# Minibinder design against a Rosa chinensis ribonuclease H-like protein

The target was a putative ribonuclease H-like domain-containing protein from Rosa chinensis.

Target sequence: MNWIKLNVDGARNHAGMISAGGVVRDHSGSWLCGFFANSGCGTVLQAEFWGLLLGLKMSIDAHYQHVLVESDSEVLVKLMNDGVDALHPLKSVINSCQALQRQFQRCEIKHIYREVNKVADVLSKIGLDSEIGMHFMMQPPPQVITILLDDSCETPCFRSIPCI

Starting binder: MDELLRKYKKKILRAVDEAEKSGSDNANEFLNKILKILREFRKESGGDKKSYRKLAKMVLAVYKIYYKDGLSFREFLDLFKKYLNQ

In silico complex, binder last:
């Protein structure tokens, strides 16, 4: 059973513009596809959830069935796993992400440290300097190539053991 | 170290030849193969990474041209051959 890994991140600059970035890699760490998206003004948490929403949609469109989502936002992970109260200002996008999550055969969401989320971080920052809108990439932008090379022992996939 | 650089230039050129013969347009598959070759070079280089960094910079430069200028995959492969045979 081949899991793919979806890493997502959000960024905000000093002007209040937000952007999201995401990357899908296979179990060996190979780039499968990615995106960045300038979303206008907002909060970092909004950017994080837009990144999740777009990444889940991209993964559904690519027909992936077993997805491990990784985020360096503890708040995002908690809200997705524990649920959101009716008055939360991001309830709508969180509910949309949860609905998308249910479309997979298996989709788990876990927290990771920022130091191991570098590709998604770079992509989100590229988006801050892009035109507003989403940009899909079948090939990695040059800015992430050195990160994809950066580990002497290939970046390990967390889900190398098959489920059931 | 020049010997190791020549070895890994050859490996990349073989990957280019294989991609040309197969008629594949799968740039991701090719790039992932090139990255694997570079990771092997990095591991074999030990403490002196100078030749590895030289080849990695060349690969990145060729990839930047392909990516930024919207080259076809065939043009991308031709550019690799041009740079590696210098």
């Amino acid at each position: 059973m081949n899991w793919i890994k979806l890493n997502v991140d959000g960024a905000r600059n000093h002007a209040g513009m937000i952007s999201a970035g995401g990357v899908v890699r296979d179990h060996s760490g190979s780039w499968l596809c990615g995106f960045f998206a300038n979303s206008g003004c907002g909060t970092v948490l909004q950017a994080e959830f837009w990144g999740l929403l777009l990444g889940l949609k991209m993964s559904i469109d690519a027909h992936y069935q077993h997805v491990l989502v990784e985020s360096d936002s503890e708040v995002l992970v908690k809200l997705m796993n524990d649920g959101v109260d009716a008055l939360h200002p991001l309830k709508s996008v969180i509910n949309s992400c949860q609905a998308l999550q249910r479309q997979f055969q298996r989709c788990e969401i876990k927290h990771i440290y920022r130091e191991v989320n570098k590709v998604a971080d770079v992509l989100s920052k590229i988006g801050l300097d892009s035109e507003i809108g989403m940009h899909f990439m079948m090939q990695p932008p040059p800015q992430v190539i050195t990160i994809l090379l950066d580990d002497s022992c290939e970046t390990p996939c967390f889900r190398s053991i098959p489920c059931i | 170290m020049d010997e190791l650089l020549r070895k890994y230039k050859k490996k990349i050129l073989r990957a280019v030849d294989e991609a040309e013969k197969s008629g594949s347009d799968n740039a991701n598959e090719f790039l992932n193969k090139i990255l694997k070759i570079l990771r092997e070079f990095r591991k074999e280089s030990g403490g002196d990474k100078k030749s590895y960094r030289k080849l990695a910079k060349m690969v990145l430069a060729v990839y930047k041209i392909y990516y930024k200028d919207g080259l076809s995959f065939r043009e991308f492969l031709d550019l690799f051959k041009k740079y590696l045979n210098q």

All structures and outcomes here were computed predictions, not laboratory measurements.

## 1. A27P and K68Y

In the starting binder, the first parent, A27 on helix 2 rested against target Q139, while K68 on helix 3 had no lasting contact. Per the model, these swaps probably boosted affinity, and the candidate became the parent.

P27 only grazed Q139, but Y68 lay against target P142. Aromatic rings pair well with proline, making Y68 the likelier contributor, although neither swap was tested alone.

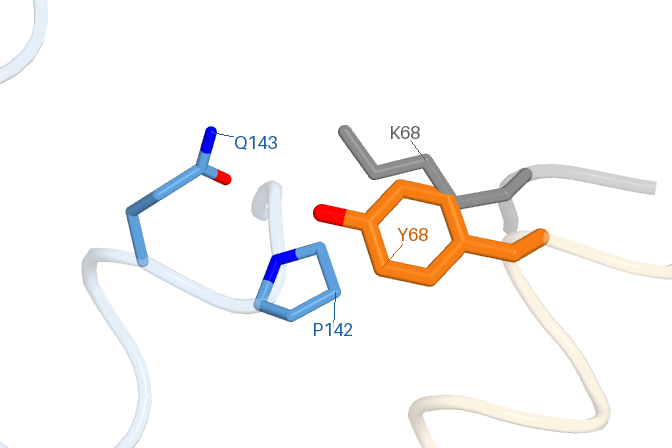
K68Y near target P142 and Q143, with the old side chain gray, the new one orange and target residues blue. The close-ups each come from a single predicted structure, whose polar contacts are dashed; the discussion ignores those that don't recur across predictions.

## 2. Y66W

Binder Y66 on helix 3 touched and hydrogen-bonded to target Q139. Y66W left predicted affinity about where it was, so the parent stayed.

Tryptophan kept the contact without the hydrogen bond, while binder N28 gained a bond to Q139, perhaps compensating.

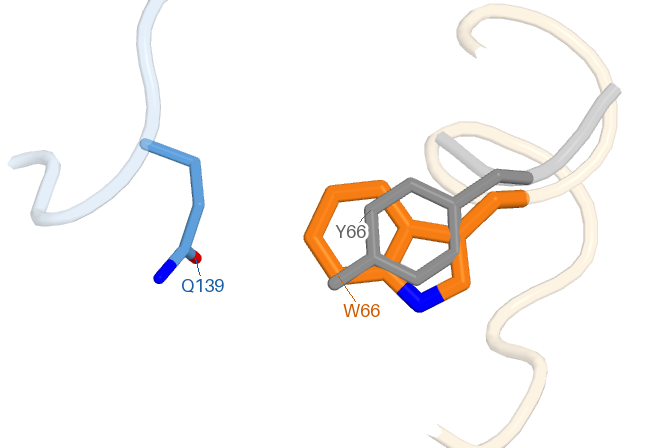
Y66W beside target Q139.

## 3. L35I and A56M

Binder L35 on helix 2 sat against target L148 and L149, and A56 on helix 3 brushed L149. With these swaps, the binder was predicted to bind about as well as before, and neither was kept.

I35 met the same leucines, and M56 still only brushed L149. The extra bulk apparently covered little new target surface.

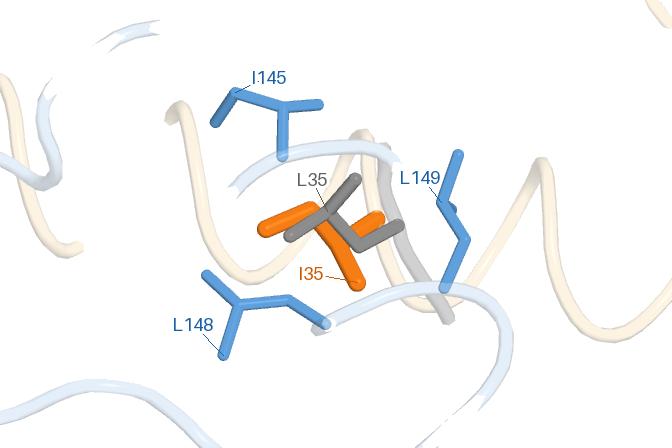
L35I with target I145, L148 and L149.

## 4. S45R

Binder S45 on helix 2 had no consistent partner on the target. The computed binding call for S45R was an improvement, and this candidate replaced the parent.

R45 lay against target D151 and formed a salt bridge with it. Binder R42 and Y52 also gained contact with D151, and R42 traded its hydrogen bond to the target L149 backbone for one to L148. A long, positive side chain probably helped by reaching an acid that serine could not.

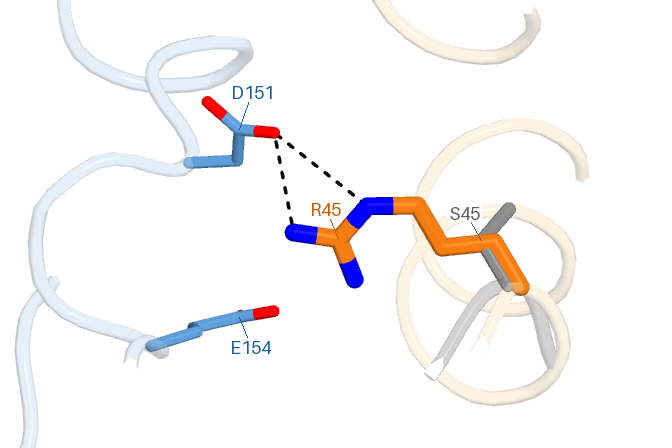
S45R near target D151 and E154, with the old binder laid onto the new pose.

## 5. R42K and K49R

Binder R42 on helix 2 hydrogen-bonded to the target L148 backbone and touched D151, which K49 on helix 3 only skimmed. Carrying these swaps, the modelled complex appeared as stable as the parent's, and the parent was retained.

K42 added a bond to the target D150 backbone, R49 made a backbone bond and a salt bridge with D151, and binder L35 reached target I145. These added contacts did not explain the flat result.

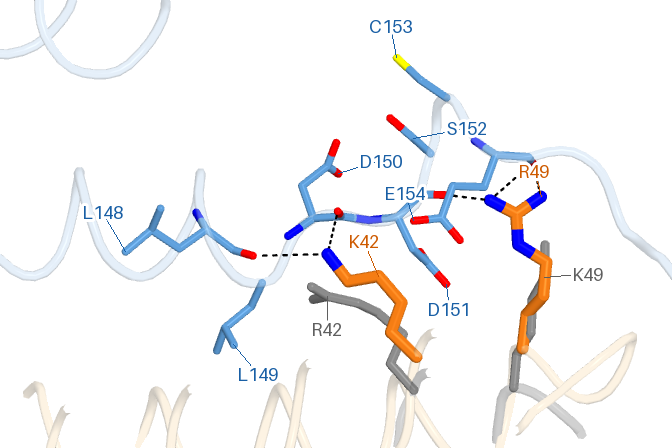
R42K and K49R along target L148 to E154.

## 6. R39D and E40K

On binder helix 2, R39 grazed target S28 and E40 had no regular contact. Per the model, the pair probably did not alter affinity, and it was dropped.

D39 grazed target F158, while K40 stayed free. Binder K36 gained hydrogen bonds to target S28 and S30, and L35 met I145. Both swapped positions seemed too peripheral for their charges to matter much.

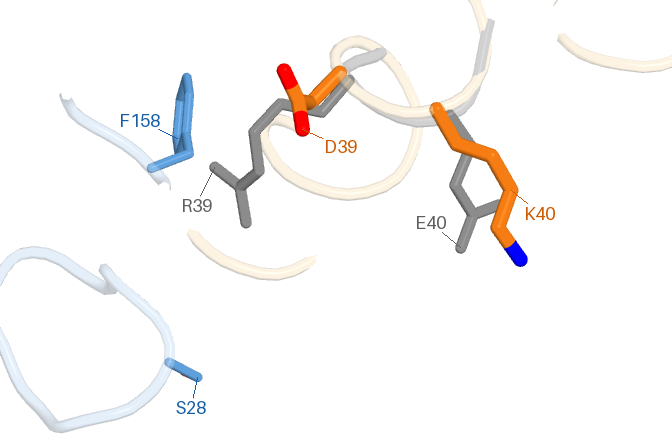
R39D and E40K with target S28 and F158.

## 7. E29R, L38M, R42K and Y67W

Binder E29 on helix 2 made no stable contact, L38 leaned on target L149, and R42 bonded to the L148 backbone and touched D151. On helix 3, Y67 covered target P141 and P142. Together the swaps improved predicted affinity, and all passed into the new parent.

R29 remained free, M38 stayed on L149, and K42 again added the D150 backbone bond. W67 spread across target Q139 through P142. Binder L35 gained target I145 and gave up L149, which binder V59 picked up. The broader ring over the prolines was a plausible cause, but no swap was isolated.

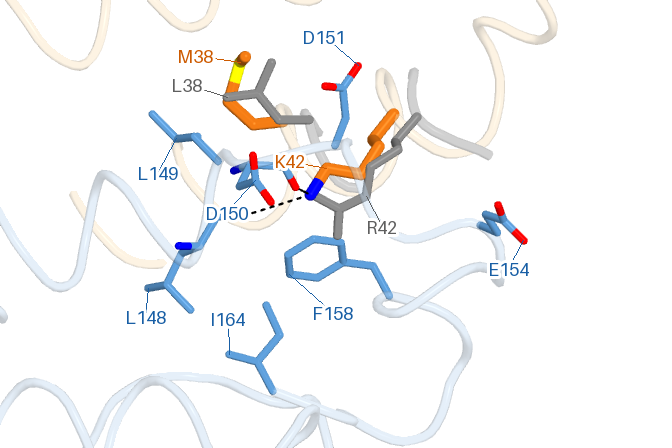
R42K and L38M near target L148, L149, D150 and D151.

## 8. K49R

Binder K49 still made only glancing contact with target D151. With K49R alone, the binder was expected to bind much as before, so the parent stood.

R49 again formed a salt bridge and a backbone hydrogen bond with D151. Since binder R45 already paired with that acid, another arginine may have had little to add.

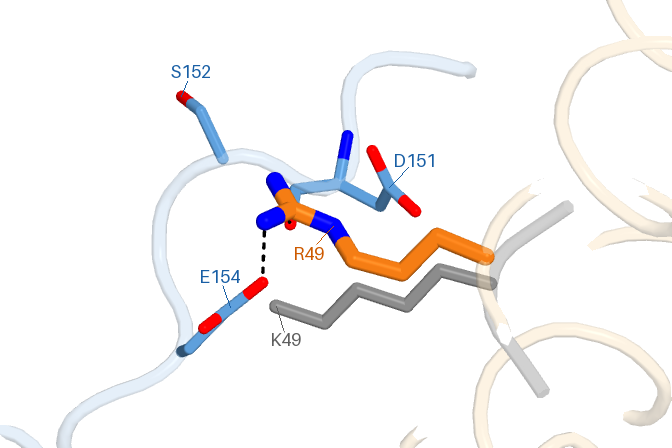
K49R near target D151, S152 and E154.

## 9. R39D

In this parent, binder R39 hydrogen-bonded to the target S28 backbone. The predicted binding call for R39D was unchanged, and the swap was not adopted.

D39 lost that bond and just skimmed target L148. As in candidate 6, the arginine looked dispensable, perhaps because water could replace a hydrogen bond at the rim.

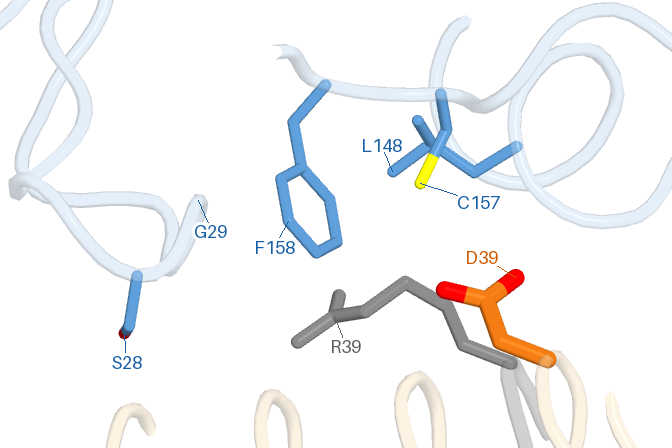
R39D with target S28, G29, L148 and F158.

## 10. I34V

Binder I34 on helix 2 had no persistent target contact. With I34V, the modelled complex looked about as stable as before, and the parent remained.

V34 made none either. Trimming a hydrophobic side chain outside the interface apparently left the binding face intact.

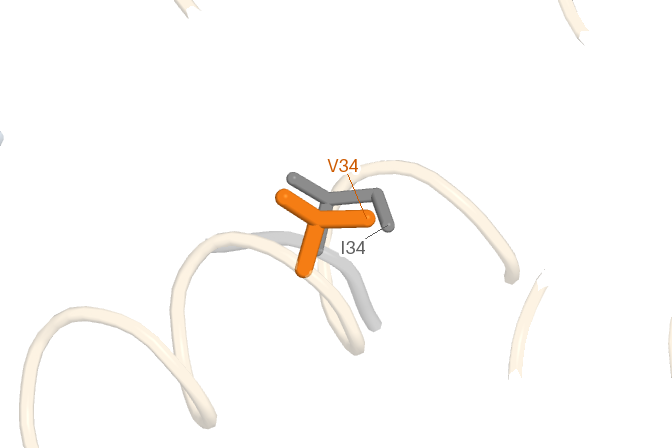
I34V, with no target residue close enough to be drawn.

## 11. Y52L and L60F

On binder helix 3, Y52 hydrogen-bonded to the target L149 backbone and lay against L149 and D151, while L60 contacted I145. Per the model, these swaps probably lowered affinity greatly, and they were discarded.

L52 lost hold of the target, F60 met target P142, I145 and T146, and the binder shifted position. Binder P27 gained target Q139, but K42 lost its backbone bonds and L35 left I145. Removing the tyrosine anchor, crowding position 60, or both could have been responsible.

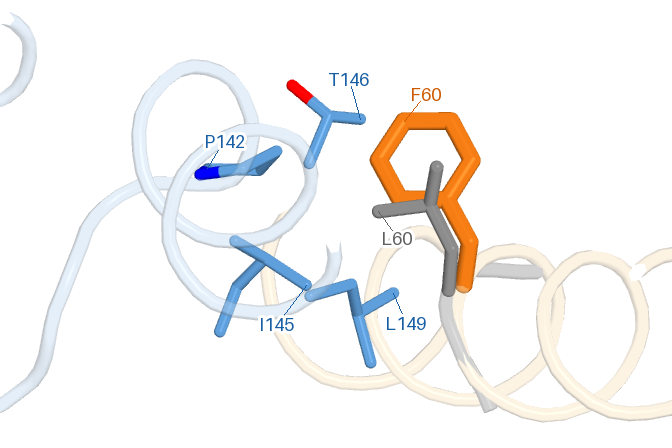
L60F with target P142, I145, T146 and L149.

## 12. L31I and F73L

Binder L31 on helix 2 nestled against target P140 and I145, and F73 on helix 4 had no steady contact. The pair raised predicted affinity, and the candidate took over as parent.

I31 touched target Q139 and P140, while L73 stayed off the interface. Binder P27 settled against Q139 and N28 hydrogen-bonded to it, as Y66 lost its hold on Q139 and K64 left target P142. Isoleucine's branching may have seated helix 2 better, though an indirect effect of F73L could not be excluded.

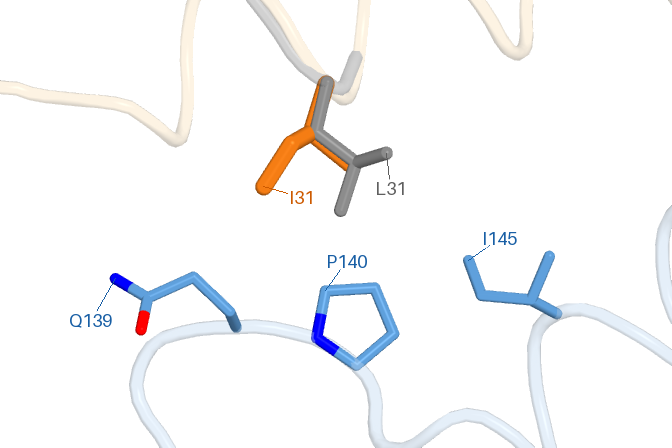
L31I with target Q139, P140 and I145.

## 13. A19T and E40K

Neither binder A19 on helix 1 nor E40 on helix 2 engaged the target consistently. With these swaps, predicted binding ended up about the same, and the parent was kept.

Both new residues also stayed clear, which probably accounted for the result. Binder R45 gained a salt bridge to target E154 without evident benefit.

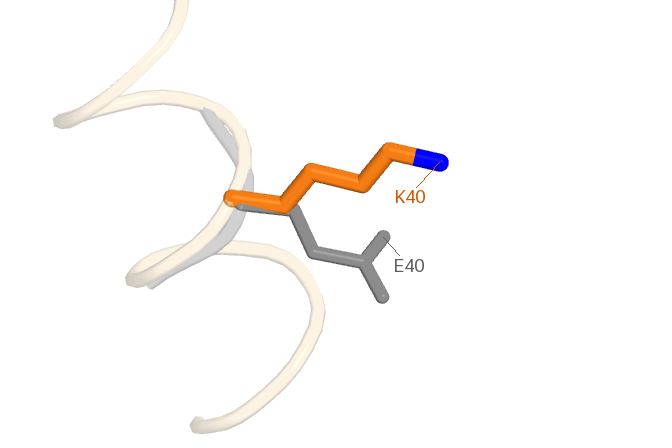
E40K, with no target residue near enough to be shown.

## 14. I31R, K42R, R45Y and Y66T

Binder I31 contacted target Q139 and P140, K42 bonded to the L148 and D150 backbones, R45 formed a salt bridge with D151, and Y66 grazed Q139. The computed call for these swaps was much weaker binding, and none was carried forward.

R31 kept its contacts and hydrogen-bonded to Q139, and R42 kept the lysine's bonds. Y45 only brushed target D151 and E154, and T66 lost contact. Binder N28 lost its Q139 bond, and N32 parted from target W31. The missing salt bridge fitted the lesson of candidate 4, but placing a charge beside P140 may also have hurt.

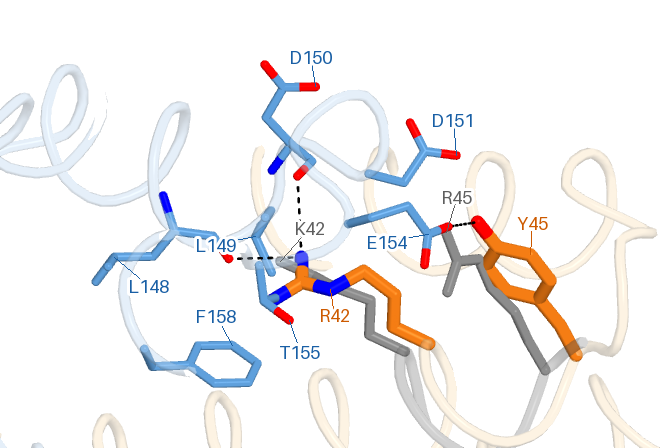
K42R and R45Y near target L148, D150, D151 and E154.

## 15. L35V, K42L, L60P and Y68K

Binder L35 touched target I145 and L148, K42 bonded to the L148 and D150 backbones, L60 met I145, and Y68 rested on P142. Carrying these swaps, the modelled complex appeared far less stable, and the parent was left in place.

V35 touched L148 and L149, and P60 touched I145 and T146. L42 met D151 but could not make the hydrogen bonds, and K68 lost P142. Binder N28 and I31 lost interactions with target Q139 and R45 loosened from D151, though I31 gained I145 and K64 regained P142. Proline may also have distorted helix 3, so no single cause could be assigned.

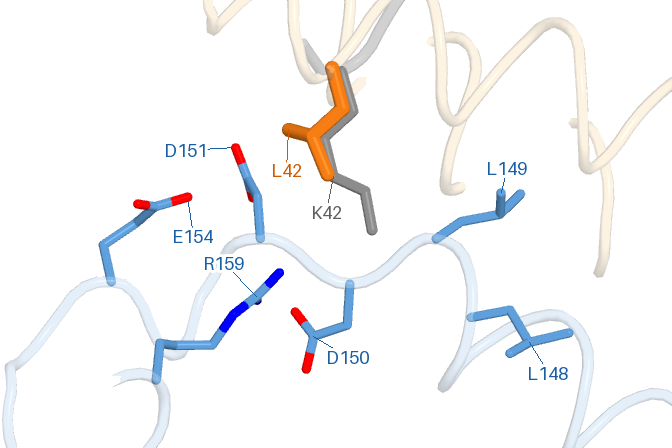
K42L near target L148, L149, D150 and D151.

## 16. K10Q and K43R

Binder K10 on helix 1 and K43 on helix 2 both lacked stable target contacts. Per the model, these swaps probably made no difference to affinity, and they were not kept.

Q10 and R43 found no partners either, so these polar exchanges likely stayed outside the interface.

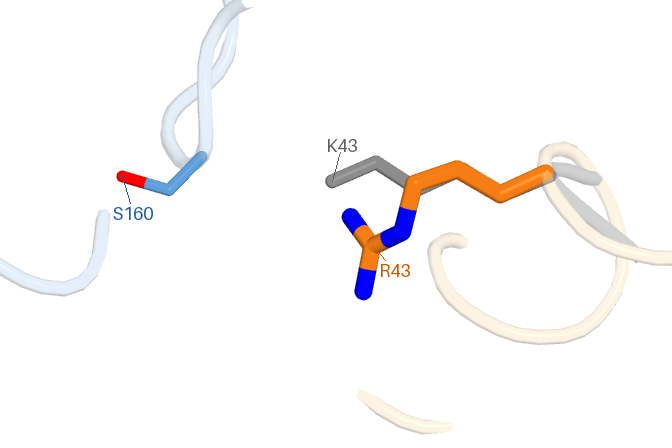
K43R near target S160.

## What the predictions favored

The best design was candidate 12, carrying A27P, E29R, L31I, L38M, R42K, S45R, Y67W, K68Y and F73L. It was predicted to bind far better than the start, with a confidently modelled interface.

Final binder: MDELLRKYKKKILRAVDEAEKSGSDNPNRFINKILKIMREFKKERGGDKKSYRKLAKMVLAVYKIYWYDGLSLREFLDLFKKYLNQ

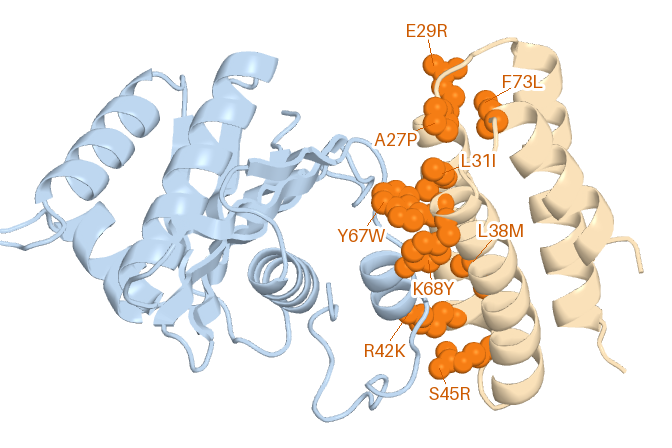
The final complex, with the target pale blue, the binder pale orange and side chains differing from the start as orange spheres.

Binder helices 2 and 3 carried the interface. The predictions favored aromatic rings at binder Y63, W67 and Y68 over target P140 to P142, with Y63 also bonding to the P140 backbone. Nearby, binder P27 and I31 fitted against target Q139, while N28 and N32 supplied hydrogen bonds to target M138, Q139 and W31. Target I145, L148 and L149 suited aliphatic side chains, provided by binder L35, M38, A56, V59 and L60.

Around target D151, the predictions favored positive charge and hydrogen-bond donors. Binder R45, the only swap to improve predicted binding alone, formed a salt bridge there, as did R53. Lysine or arginine at binder position 42 bonded to the target backbone, as did Y52.

Arginine at 49 and swaps away from the interface, tried on their own, brought no predicted gain. The changes to avoid, each seen only in combination, were removing R45, Y52, Y68 or the donor at 42, putting arginine at 31, and replacing L60 with phenylalanine or proline.